# Designing a helical binder for the exodeoxyribonuclease 7 small subunit

A lone tryptophan marked the binding site on the small subunit of exodeoxyribonuclease 7 from an Actinomycetota bacterium. It sat on a helical surface that mixed nonpolar side chains with glutamates. The structures and outcomes described here came from computation, and none was verified by measurement.

Target sequence: MAEKKNDIAELSYEQARDELTRVLNELEAGSVTLEESMTLWQRGEALAKHCEALLSGARAKIEKTLKETSE

Starting binder, 82 residues: MKKKKKKKREKELREILEAIDEALEEIRSIELSAMRSFLRFISRALRNASSSDERKELRKDLRSIKKQEESFVERILRKLSR

Here is the predicted structure of the unmutated complex.
């Protein structure tokens, strides 16, 4: 199985948040090449969008539950 | 009496919404910090670039990223053209 890197869409919120933090730490450390920094940035943006999508989905479910209590 | 239980549940749900909003802020803060670090990488690469060809290649790489993060990278590219 060639799973050396999970697809971002399959990551849980916690997994994506942890990997996003790892991307930040690698960028801040400054030990990567320019090409690697560009790849890290692209991955970081995708991870952040994934985290935001998961959080927005959870938020929407709670808002729906609050709305249904006014029935 | 029954209405007190419903209000307690609603308060708990609103507290969860607040926690979600705090998590969103955390994610955006991490993203902003990563962006600042990446911008520092680009600035350093530009100062160290010894030729027009190296700058041209850097701009090419940034334009590839621009298609995914258009408004943000476009601001960087505009600074680089000065």
């Amino acid at each position: 199985m060639a799973e050396k890197k999970n697809d971002i869409a399959e990551l849980s919120y916690e997994q994506a948040r942890d990997e996003l933090t790892r991307v930040l730490n690698e960028l801040e450390a400054g030990s990567v090449t320019l090409e690697e920094s560009m790849t890290l940035w692209q991955r970081g943006e995708a991870l952040a969008k994934h985290c935001e999508a998961l959080l927005s989905g959870a938020r929407a479910k709670i808002e729906k539950t609050l709305k249904e209590t006014s029935e | 009496m029954k209405k007190k239980k419903k209000k307690k549940r609603e308060k708990e749900l609103r507290e969860i919404l607040e926690a979600i909003d705090e998590a969103l802020e955390e994610i955006r803060s991490i993203e902003l910090s990563a962006m600042r670090s990446f911008l520092r990488f680009i600035s350093r690469a530009l100062r160290n670039a010894s030729s027009s060809d190296e700058r041209k290649e850097l701009r090419k790489d940034l334009r590839s990223i621009k298609k995914q993060e258009e408004s943000f990278v476009e601001r960087i590219l505009r600074k680089l053209s000065r």

The binder's first helix made most of the contacts, running from target T69 past L55 to the tryptophan, W41. Its second helix lay near target M38 and E45. Every substitution was made in the binder, and each trial was compared with the baseline, the best design up to that point.

## Around target L55

In trial 1, R14L+A23F decreased predicted affinity. Binder position 14 still touched target L66, while the new ring at 23 kept alanine's contact with target L55 and reached Y13. These contacts did not explain the decrease.

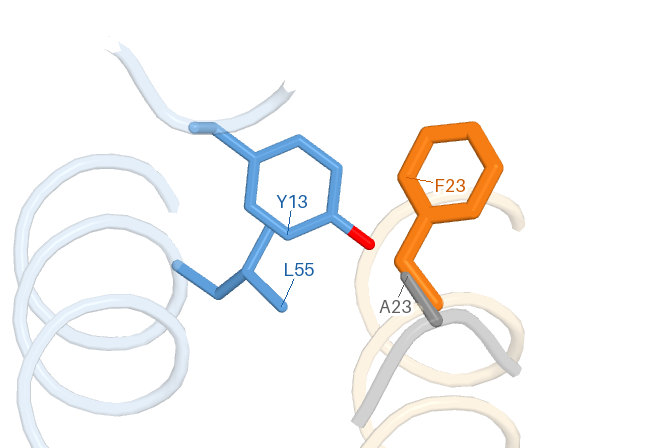
A23F beside target Y13 and L55, with the old side chain in gray, the new one in orange and target residues in blue. These views use one predicted model apiece and draw its polar contacts as dashes; the description keeps to bonds found in a majority of the models.

Trial 2, L24F, left predicted affinity about level and was not kept. Like the leucine, the phenylalanine lay against target E52 and L55. It added target S56, but binder F72 lost touch with target W41.

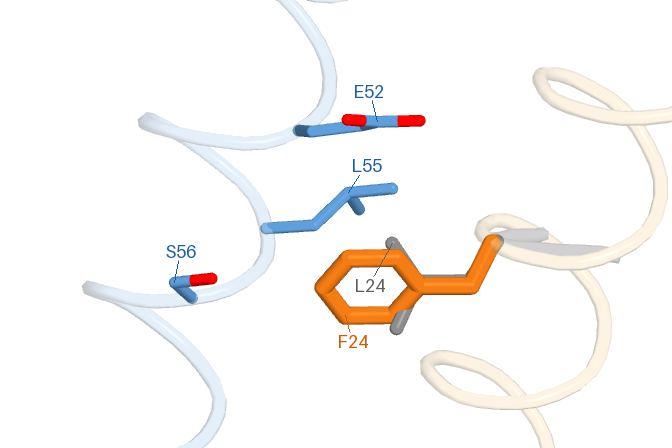
L24F with target E52, L55 and S56.

## The patch at target M38 and W41

Predicted affinity fell with L17F+F38W+A45K+L62I in trial 3. Binder F38 had nestled against target S37, M38 and W41. Tryptophan kept these partners, reached target L27 and hydrogen-bonded to target S37, while binder F17 added target L66. However, binder position 62 let go of target M38, and position 45 lost its faint contact with target L34. No single substitution could be blamed.

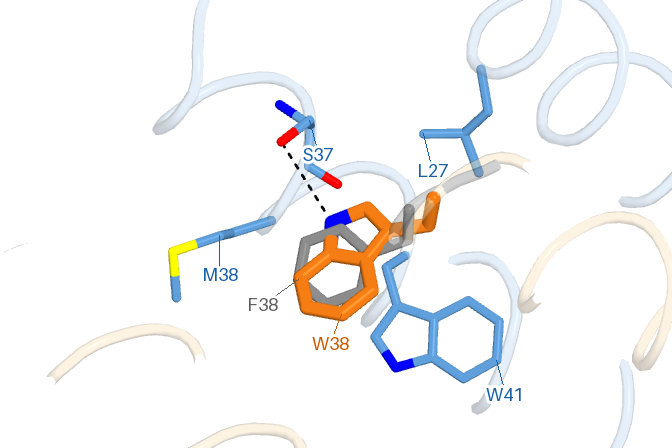
F38W among target L27, S37, M38 and W41.

F38P alone, in trial 4, also decreased predicted affinity. Proline touched only target W41, giving up S37 and M38. It probably filled the patch too poorly, and its lack of a backbone NH may also have disturbed the helix.

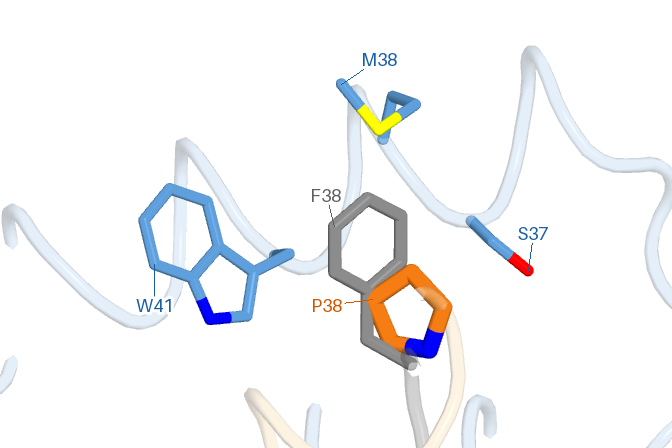
F38P near target S37, M38 and W41.

## Along the first helix

With I16V+I20M+E31T+F41I in trial 5, predicted affinity rose, and this design became the baseline. Binder V16 still met target I62, and M20 kept target A58 and R59 but lost L55. Binder I41 retained target L27 and S37 while releasing G30 and V32. Binder E31 had sat near target E45 and E52, and neutral threonine removed that like-charge pairing while still touching target A48. Relief of repulsion was a plausible cause, though it was not isolated.

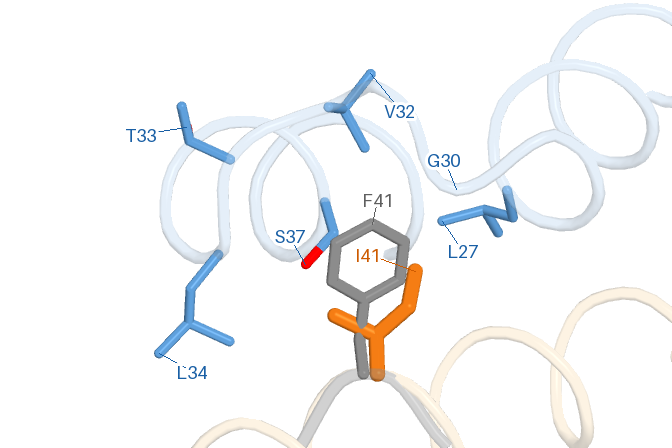
F41I near target L27, V32, L34 and S37.

Trial 6, E10N+D21W+R28K+A34V, brought a large fall in predicted affinity. Binder D21 and R28 had formed salt bridges with target R59 and E52, and neither replacement held a lasting contact. Binder N10 hydrogen-bonded to target T69, and V34 added target V23 and L27 to alanine's partners, L24 and W41. The lost salt bridges, crowding at position 34, or both may have been responsible.

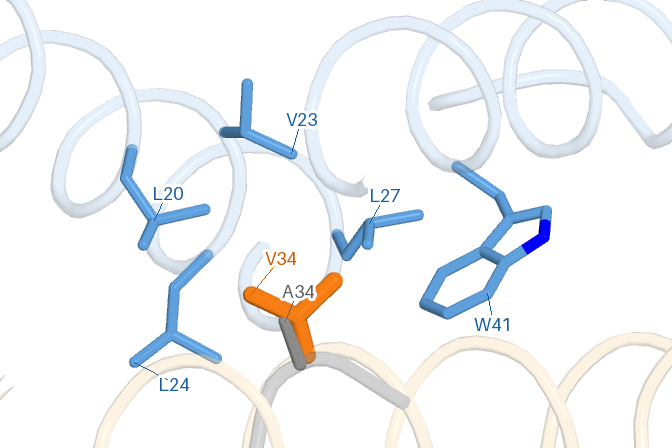
A34V among target L20, V23, L24, L27 and W41.

R28Y increased predicted affinity in trial 7 and was carried forward. The arginine's salt bridge to target E52 gave way to a tyrosine that both hydrogen-bonded to that glutamate and rested against it. Binder K79 also formed a salt bridge with target E52. Tyrosine seemed to suit a partner with a charged tip and a nonpolar stem.

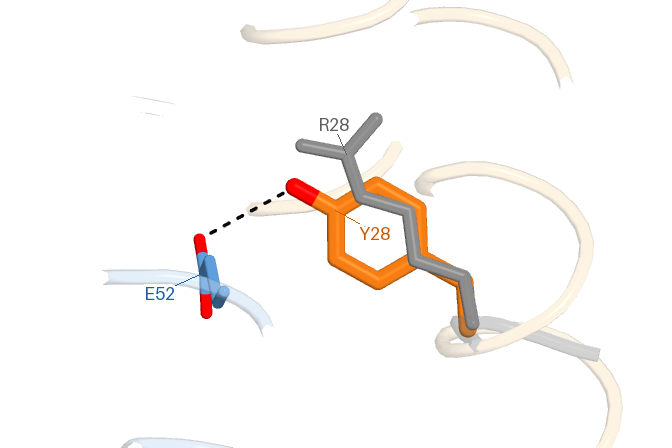
R28Y beside target E52.

## From target W41 to L24 and L27

Predicted affinity held roughly steady with F38I in trial 8, so the baseline stayed. Isoleucine touched target S37, M38 and W41 just as phenylalanine had, and binder I42 and I65 gained contacts with the same patch. Position 38 apparently did not need an aromatic ring.

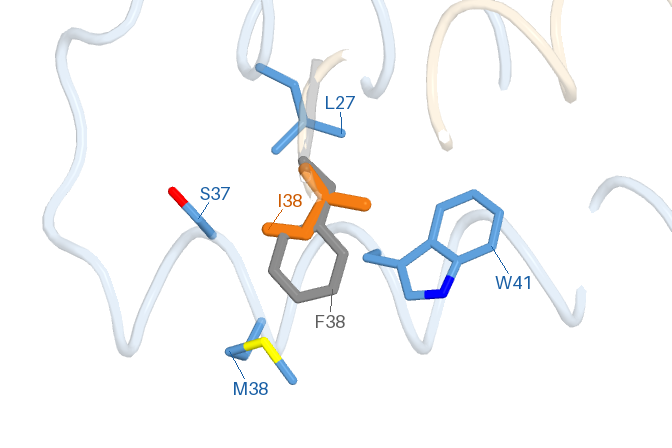
F38I with target L27, S37, M38 and W41.

In trial 9, M35K+I41V made predicted affinity fall sharply. Lysine still lay against target W41, but brought a charge where methionine had been nonpolar. The shorter valine kept target L34 and S37 and lost L27. Farther away, binder Y28 parted from target E52 and binder D21 from target R59, suggesting a wider shift in the fit.

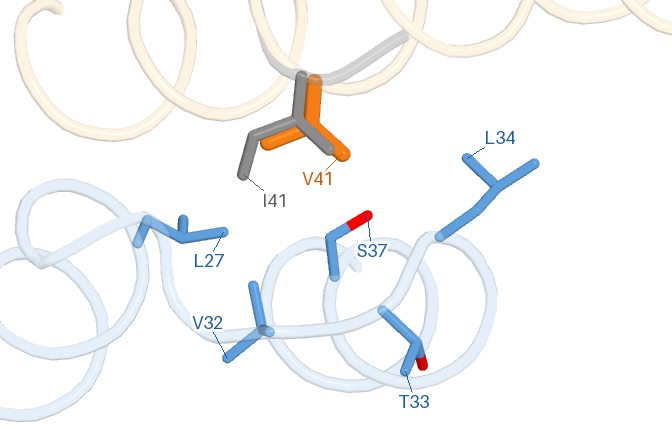
I41V near target L27, V32, L34 and S37.

Predicted affinity decreased with S33A+M35N in trial 10. Binder position 33 still touched target L24, and position 35 still touched target W41, although binder I41 lost target L34. The contacts explained little, but small, polar asparagine may have covered the tryptophan less well than methionine.

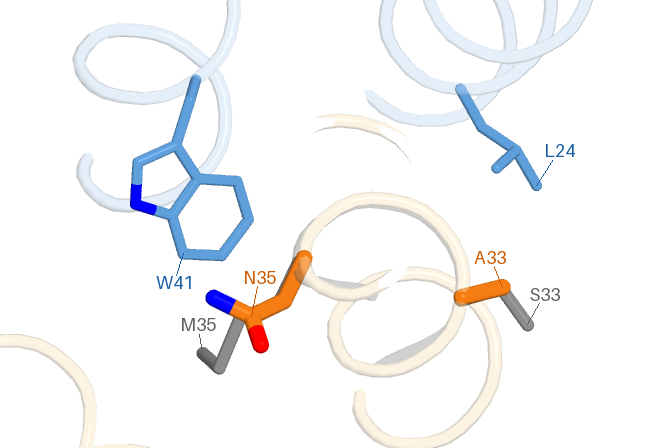
S33A+M35N with target L24 and W41.

## The face bearing target E45, A48 and K49

Trial 11, I42L+F72W, raised predicted affinity and gave a new baseline. Binder position 42, which had grazed target L34, now brushed M38 as well. Binder F72 had made no persistent contact in the preceding baseline, whereas tryptophan lay across target E45, A48 and K49 and hydrogen-bonded to E45. Its broad ring and NH donor made it the likelier contributor, though it was not tested alone. The salt bridge from binder K79 to target E52 disappeared.

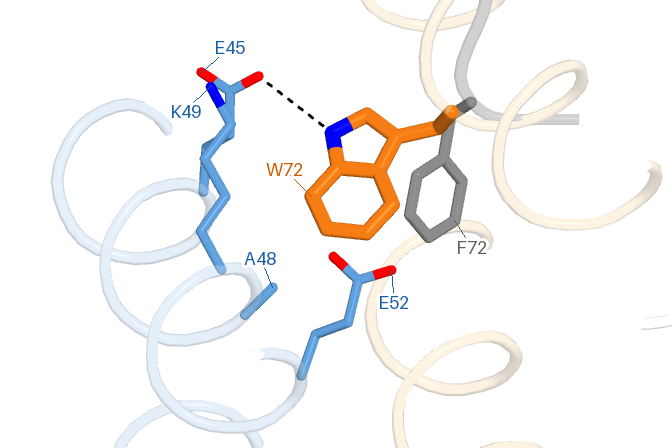
F72W with target E45, A48, K49 and E52.

## Between target L55 and L27

A23L made no appreciable difference to predicted affinity in trial 12 and was dropped. Leucine kept target L55 and reached Y13, while binder T31 lost a contact with target W41. As in trial 1, reaching Y13 came with no overall gain.

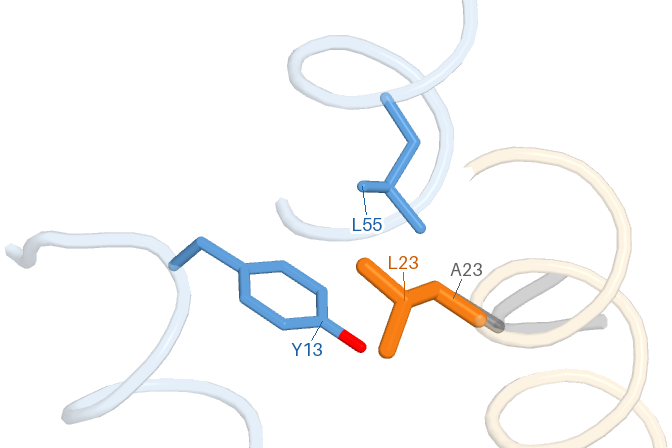
A23L beside target Y13 and L55.

Predicted affinity fell in trial 13, with M20I+F38A. Restoring isoleucine at binder position 20 recovered target L55 alongside A58 and R59. Alanine at 38, like proline earlier, kept target W41 but lost S37 and M38. That again pointed to an underfilled patch, although the reversal at 20 may have contributed.

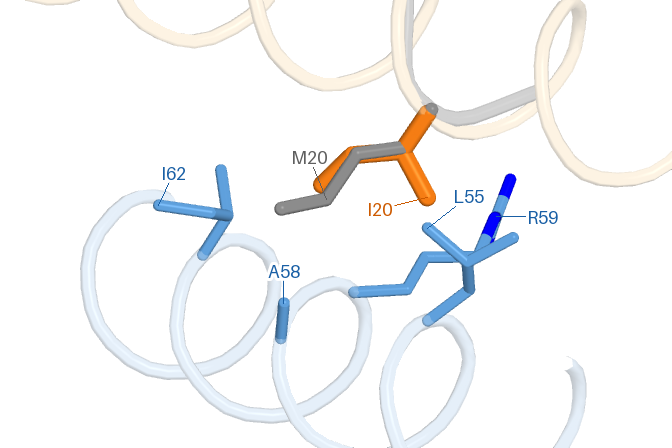
M20I near target L55, A58, R59 and I62.

Trial 14, S37T, left predicted affinity essentially unchanged and was not adopted. Threonine met target L27 and E28 as serine had, so its extra methyl group found no new partner.

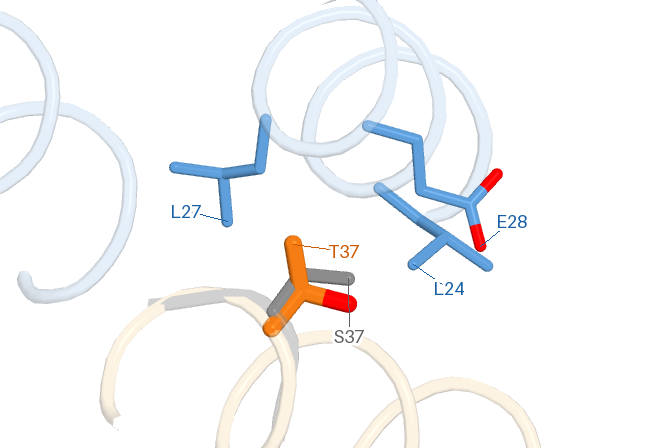
S37T with target L24, L27 and E28.

## Either side of target W41

L17Y+L24M+A34F+Q68Y caused a steep decrease in predicted affinity in trial 15. Binder Y17 added hydrogen bonds to target R59 and E63, while M24 kept target L55 but lost E52. Binder Y68 traded glutamine's hydrogen bond to target W41 for contacts with W41, E45 and K49. Binder F34 reached beyond target L24 and W41 to V23, L27, L40 and G44. Contacts loosened elsewhere along the first helix, so the ring may have wedged the proteins apart, though any of the substitutions could have contributed.

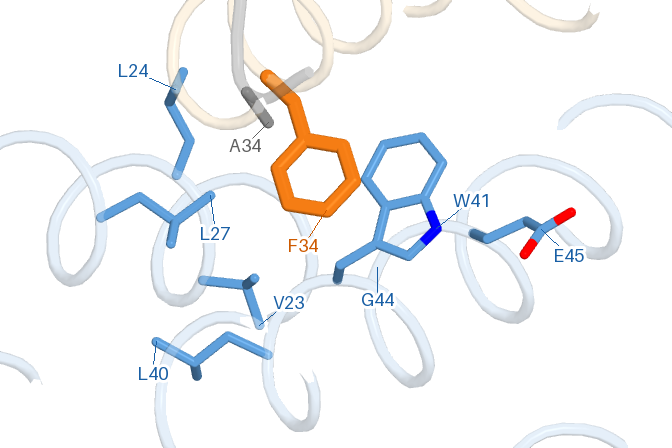
A34F among target V23, L24, L27, L40, W41 and G44.

With Q68H alone in trial 16, predicted affinity fell. Histidine hydrogen-bonded to target E45 instead of W41. Since tyrosine had also given up that bond, glutamine's link to the tryptophan appeared worth keeping.

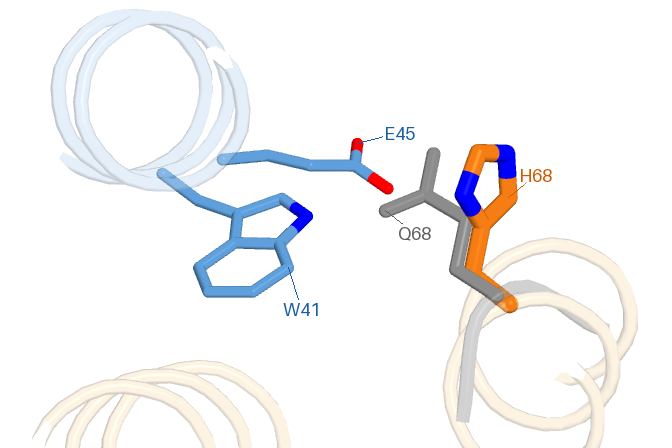
Q68H beside target W41 and E45.

## What the target wants

The best design was the one from trial 11, carrying I16V+I20M+R28Y+E31T+F41I+I42L+F72W. Its interface was modelled with confidence, and its predicted affinity was far above that of the start.

Final sequence: MKKKKKKKREKELREVLEAMDEALEEIYSITLSAMRSFLRILSRALRNASSSDERKELRKDLRSIKKQEESWVERILRKLSR

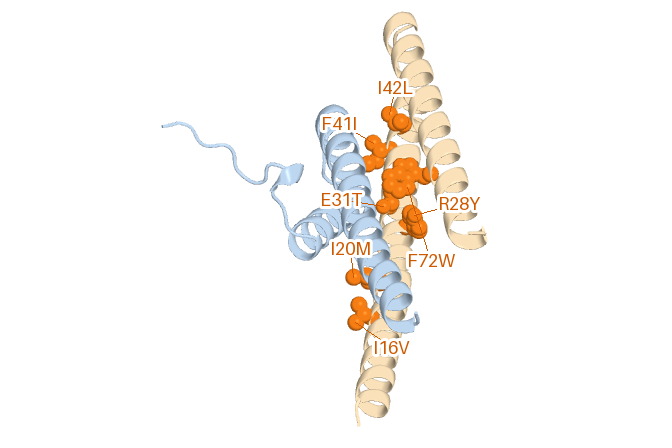
The final complex, with the target in pale blue, the binder in pale orange and side chains that differ from the start as orange spheres.

The predictions favored a nonpolar stripe of binder L13, L17, M20, L24, I27 and I30, running from target L66 to L20. Around target W41, they favored a substantial hydrophobic residue at binder position 38, either phenylalanine or isoleucine, together with A34, M35, I41 and a hydrogen-bonding Q68. Near target E45 and E52, they favored a neutral binder residue at 31 and hydrogen-bonding aromatics, Y28 and W72. Binder D21 complemented target R59.

They argued against proline at 38 and histidine at 68. Less certainly, because these came in combinations, they also argued against alanine at 38, larger residues at 34, polar or charged ones at 35, valine at 41 and the loss of D21. Extra bulk at 23, 24 or 37 brought no predicted benefit.